# Designing a minibinder against lactoylglutathione lyase

The target is a bacterial lactoylglutathione lyase.

Target sequence: MKLGYIVIYVEDVPQVINFYKSAFGFETRFIYEQQGNIDYGELETGDTVLAFASHQLGEMNLQGKYEKVSAKGNPFGYELAFVSDDVNAAYQKAIEAGAISVSEPTEKPWGQTVAYVRAQEGTLIEICNPIPK

Starting binder: GRLRSRLRGNPADSPAADFIVQNFVQAFAERGLDAPLEEVARAYRRVMDAFPDEVVDRIRTDPDSEIYQAVRDELFGN

All structures and binding outcomes here are computed predictions, not measurements.

## 1. A16I/R58M

Problem: The starting binder is the first template. How does it respond to A16I/R58M?

Solution: Predicted binding is reduced. In the template, A16 in helix 1 rests against target F30 and Y40, while strand residue R58 contacts target I31 and forms a salt bridge with E33. The mutant cannot be placed reliably. Isoleucine may crowd the aromatic rings, and methionine cannot form the salt bridge, but their effects are not separated. The template stays.

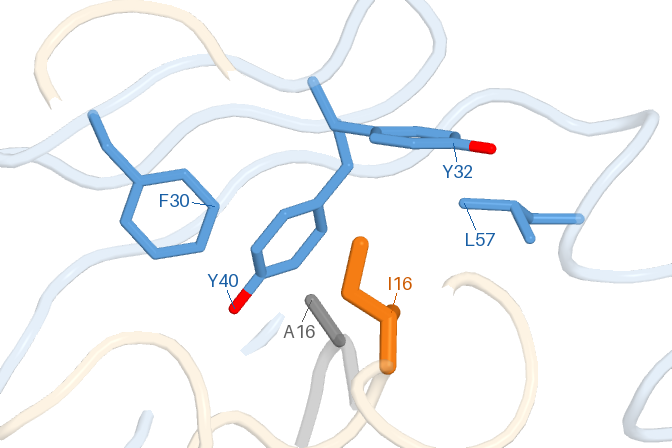
A16I, with the old side chain in gray, the new one in orange, and target F30, Y32, Y40 and L57 in blue. Here and below, any dashes link polar atoms that lie close in one sampled model; some don't hold up in repeat predictions, and the text doesn't count them.

## 2. R60E

Problem: What does the charge reversal R60E do in the binder's strand?

Solution: It is predicted to be deleterious and is dropped. R60 only grazes target E33, yet the mutant has no dependable bound arrangement. Repulsion between the new glutamate and E33 is a plausible cause.

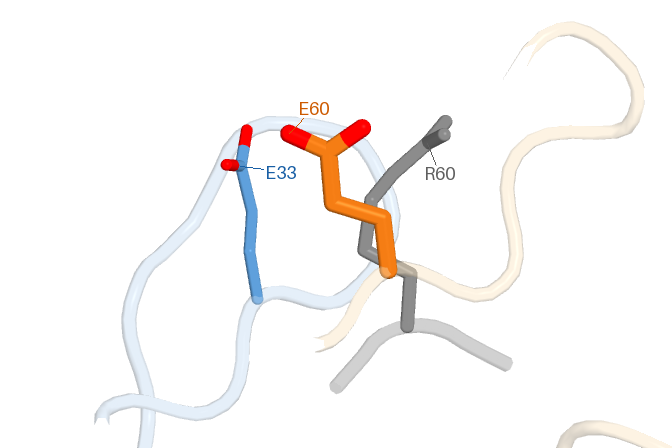
R60E beside target E33.

## 3. R8M/F19W

Problem: What follows from R8M/F19W, in a binder loop and helix 1?

Solution: Predicted affinity increases, and this mutant becomes the template. F19 lies against target Y40, L57, M60 and N61. W19 gives up N61, reaches Y9 and A53 as well, and hydrogen bonds to the L57 backbone. Binder M8, like R8, touches target R29 and has a hydrogen bond to it. Tryptophan's larger ring and NH donor offer the likelier explanation, though this pair alone cannot establish that.

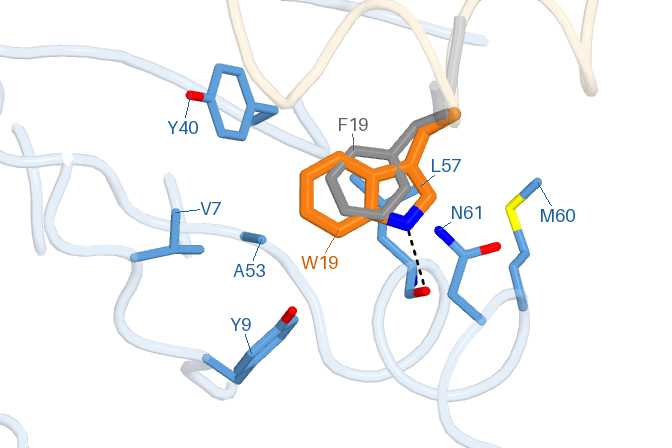
F19W among target V7, Y9, Y40, A53, L57, M60 and N61.

## 4. I59V

Problem: Does shortening a binder strand residue with I59V matter?

Solution: Predicted binding is essentially unchanged, and the template keeps I59. Both residues sit against target F30 and Y32 and form backbone hydrogen bonds with I31 and E33. Valine is also β-branched and suits a strand, so the extra carbon appears dispensable.

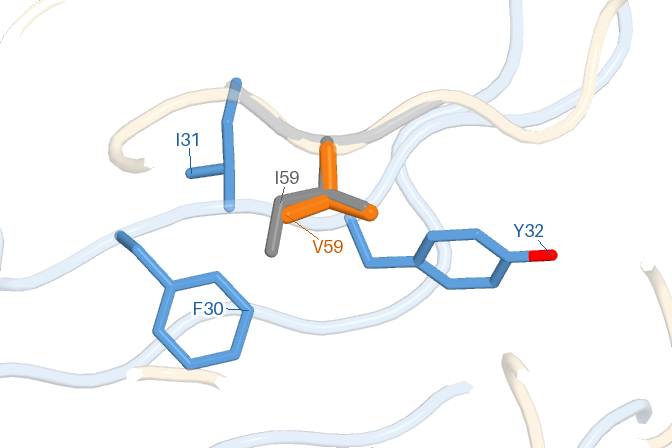
I59V with target F30, I31 and Y32.

## 5. W19F/N23D

Problem: How does helix 1 fare with W19F/N23D?

Solution: The result is a large predicted loss, so neither replacement is kept. Of the target residues contacted by W19, F19 retains only L57, without the hydrogen bond, and it adds N61. Binder D23 preserves the hydrogen bonds of N23 to target Y32 and Q34 but leans on Y32 instead of M60. Binder D18 and Q22 also lose their hydrogen bonds to target N61, and Q22 leaves M60. Either replacement could contribute.

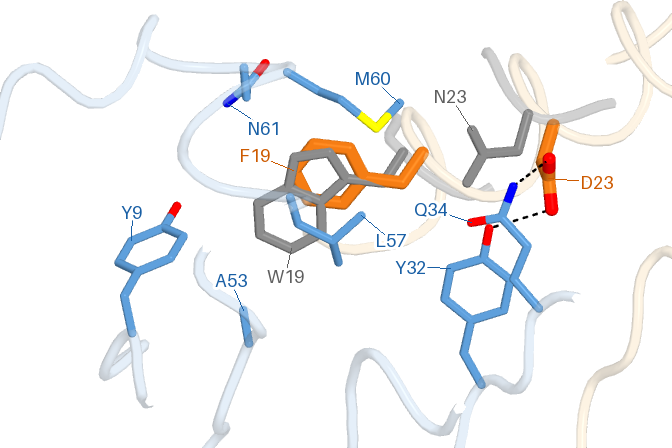
W19F/N23D with target Y9, Y32, Q34, A53, L57, M60 and N61.

## 6. W19F

Problem: What does W19F do alone?

Solution: Predicted affinity decreases, and W19 stays. Phenylalanine contacts target Y40, L57 and N61 but misses Y9, A53 and M60, and its ring cannot donate the hydrogen bond to L57. This supports a role for tryptophan in mutant 3. The loss is milder than in mutant 5, suggesting that N23D adds a cost there.

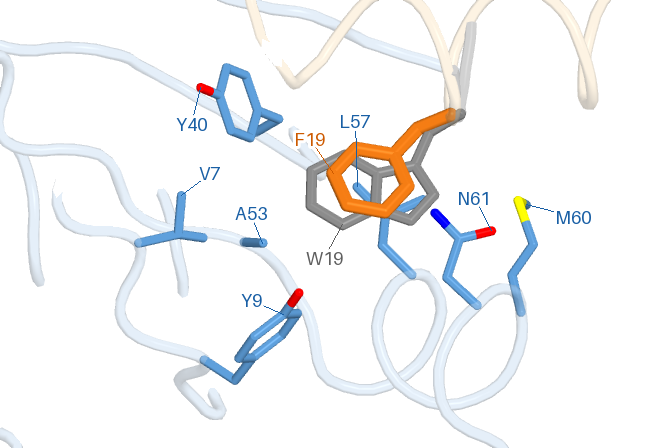
W19F among target V7, Y9, Y40, A53, L57, M60 and N61.

## 7. I20K

Problem: What happens when I20K puts a charge into helix 1?

Solution: The replacement is predicted to be severely damaging and is discarded. I20 nestles against target Y32, whereas the mutant finds no convincing position on the target. Lysine probably pays a penalty for bringing its charge into a nonpolar contact.

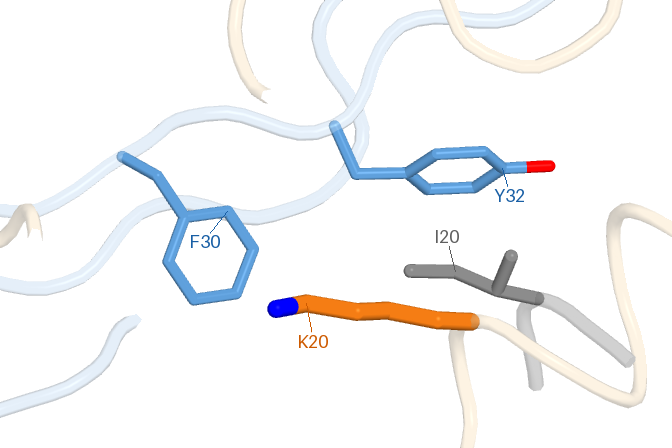
I20K laid onto the template's pose, with target F30 and Y32.

## 8. D57K

Problem: How does D57K, a charge reversal in binder helix 3, affect the design?

Solution: Predicted binding is improved, and K57 joins the template. Both residues make the same backbone hydrogen bond with target I31, while binder N23 loses its packing against target Q34. These contacts do not explain the gain. A longer-range electrostatic effect is one possibility.

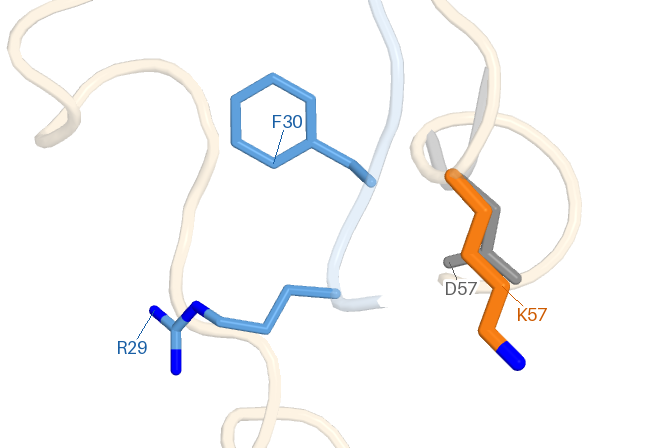
D57K near target R29 and F30.

## 9. I20V/Q22R

Problem: What is the effect of I20V/Q22R in helix 1?

Solution: Predicted affinity decreases sharply, and the template stands. V20 still touches target Y32. R22 keeps the contacts of Q22 with target M60 and N61 and adds a hydrogen bond to the M60 backbone. Binder S14, P15 and W19 gain packing, but S14 loses its hydrogen bond to target Y40. The helix may settle differently, but the contacts do not account for so large a loss or single out either replacement.

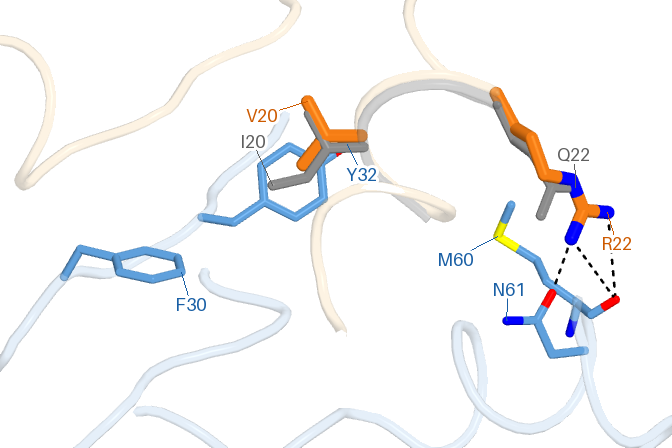
I20V/Q22R with target F30, Y32, M60 and N61.

## 10. D18H

Problem: How does D18H, also in helix 1, compare with the template?

Solution: It is predicted to be strongly deleterious, so D18 remains. Aspartate hydrogen bonds to target N61, which histidine only brushes. Binder D62 also loses contact with target Q34. The compact carboxylate probably meets the N61 amide in a geometry that the bulkier ring cannot match.

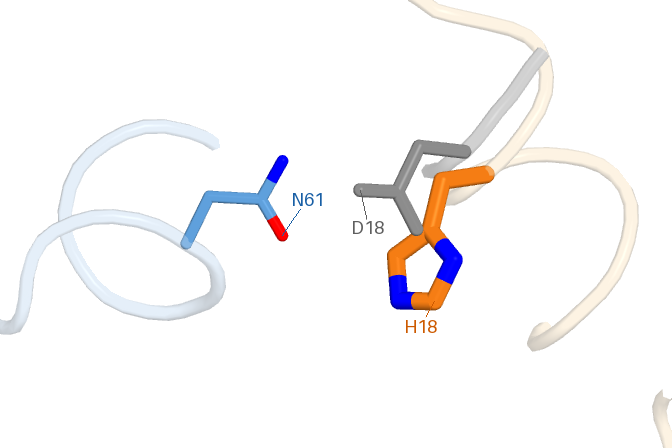
D18H beside target N61.

## 11. W19F

Problem: With K57 now in the template, what does W19F do?

Solution: Predicted binding is again reduced, and W19 is retained. F19 touches target L57, M60 and N61 but lacks tryptophan's contacts with Y9, Y40 and A53 and its hydrogen bond to L57. The preference for the larger ring holds in both templates.

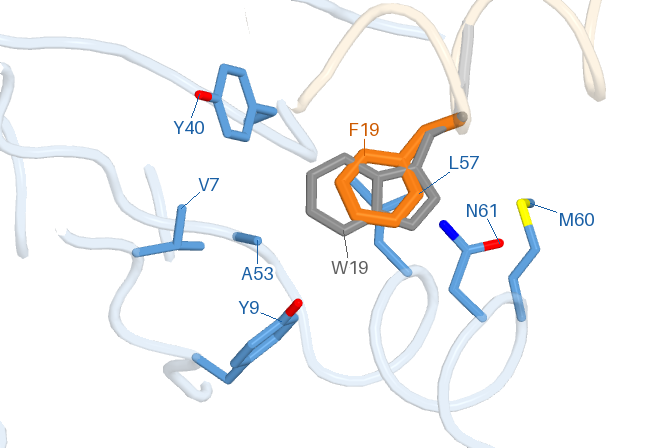
W19F with target V7, Y9, Y40, A53, L57, M60 and N61.

## 12. I20L/K57L

Problem: What comes of placing leucines in helices 1 and 3 with I20L/K57L?

Solution: There is a large predicted loss, and the mutant is set aside. L20 still meets target Y32, and binder L57 keeps the backbone hydrogen bond with target I31. However, binder M8 and I59 lose their packing against target R29 and Y32, respectively. Leucine's different branching at position 20 may disturb the fit around Y32, but removing K57 may also matter.

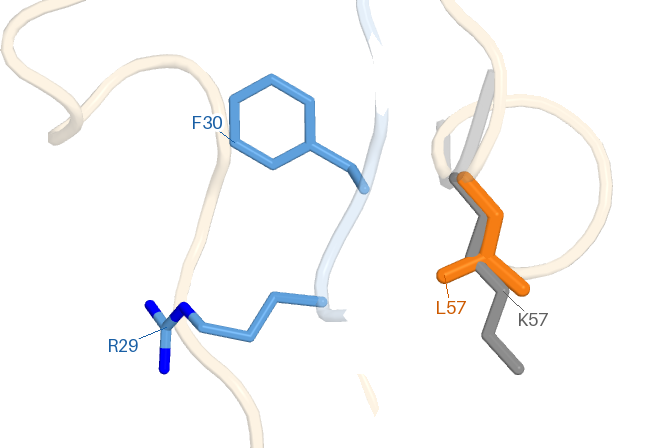
K57L near target R29 and F30.

## 13. R60S/T61S

Problem: What does R60S/T61S do where the binder's strand runs into a loop?

Solution: The pair is predicted to be beneficial and enters the template. S60 contacts target E33, as R60 does. Compared with T61, S61 keeps its hydrogen bond and packing with target Y32 but trades a hydrogen bond to Q34 for backbone pairing with E33. Binder D62 gains a hydrogen bond to the target G36 backbone, while binder M8 loses packing against target R29. Smaller side chains may let the strand pairing extend, though neither serine can be credited alone.

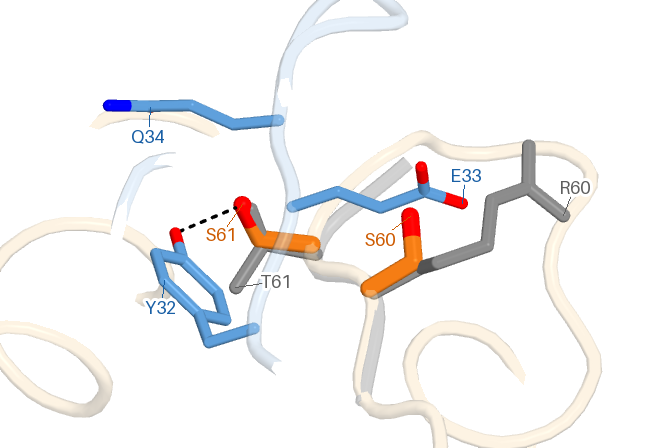
R60S/T61S with target Y32, E33 and Q34.

## 14. L7S/K57E

Problem: How does the new template respond to L7S/K57E, in a loop and helix 3?

Solution: Predicted affinity decreases, and neither replacement is carried forward. S7 loses the backbone hydrogen bond from L7 to target R29, while E57 retains the backbone pairing with target I31. The lost bond could matter, as could the return of negative charge at position 57, which would agree with mutant 8.

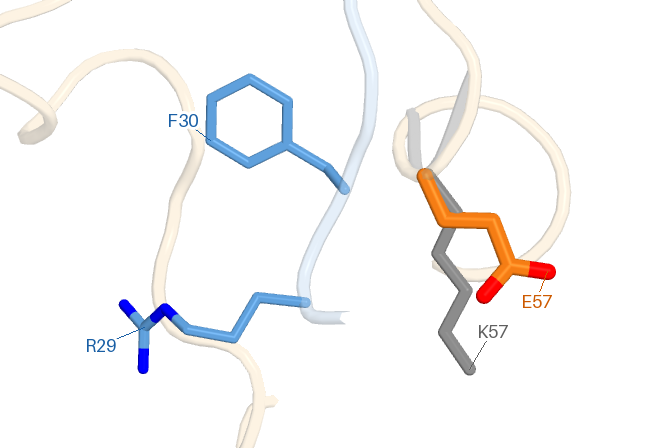
K57E near target R29 and F30.

## 15. L7R

Problem: What does the single loop replacement L7R do?

Solution: It is predicted to be neutral, and the template keeps L7. R7 also loses the hydrogen bond to target R29 and makes no lasting target contact, although binder M8 regains packing against R29. The bond therefore seems expendable, which points tentatively to K57E as the cause in mutant 14.

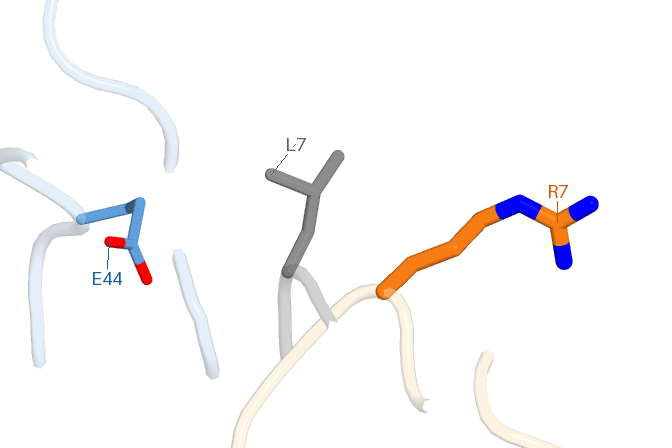
L7R near target E44.

## 16. L7Q/Q22N

Problem: What results from L7Q/Q22N, in the same loop and helix 1?

Solution: Predicted binding is reduced, leaving the template as it is. Q7 loses the hydrogen bond to target R29 and only skims E44. Q22 lies against target M60 and hydrogen bonds to N61, whereas N22 scarcely reaches M60. Since position 7 tolerates arginine, the shorter amide at 22 is the likelier cause, though it is not tested alone.

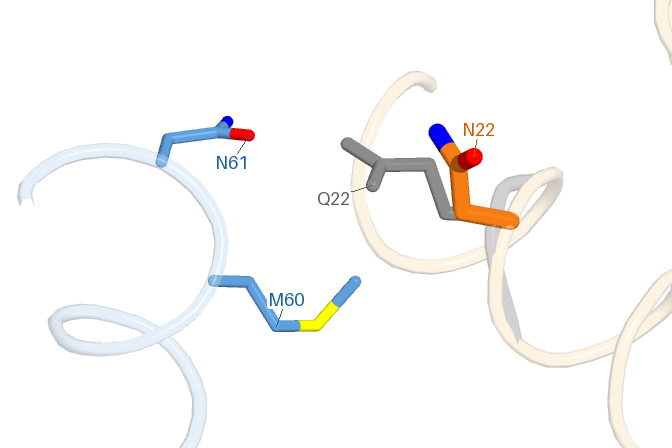
Q22N with target M60 and N61.

## The best design and what the target wants

The best design is mutant 13, which carries R8M/F19W/D57K/R60S/T61S. Its predicted binding is greatly improved over the start, and its interface is modelled with confidence.

Final binder: GRLRSRLMGNPADSPAADWIVQNFVQAFAERGLDAPLEEVARAYRRVMDAFPDEVVKRISSDPDSEIYQAVRDELFGN

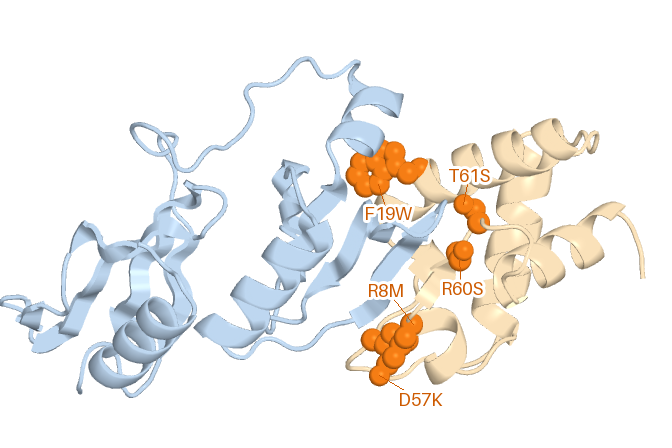
The final complex, with the target in pale blue, the binder in pale orange and the side chains that differ from the start as orange spheres.

In binder helix 1, the predictions favor tryptophan at 19, which spans target Y9, Y40, A53, L57 and M60 and donates a hydrogen bond to the backbone. Around it, they favor isoleucine at 20 against target Y32, D18 and Q22 as partners for target N61, and a neutral amide at 23 for target Y32 and Q34.

Binder positions 57 to 62 follow target I31 to G36, largely through backbone hydrogen bonds. Here the predictions favor lysine at 57, isoleucine or valine at 59, and serines together at 60 and 61. The best design also retains the salt bridge from R58 to target E33 and a small alanine at 16, although these are only tested jointly.

The predictions disfavor phenylalanine at 19, histidine at 18, lysine at 20 and acidic residues at 57 or 60. Even conservative replacements at 20, 22 and 23 deserve caution, since every paired mutant containing one shows a predicted loss.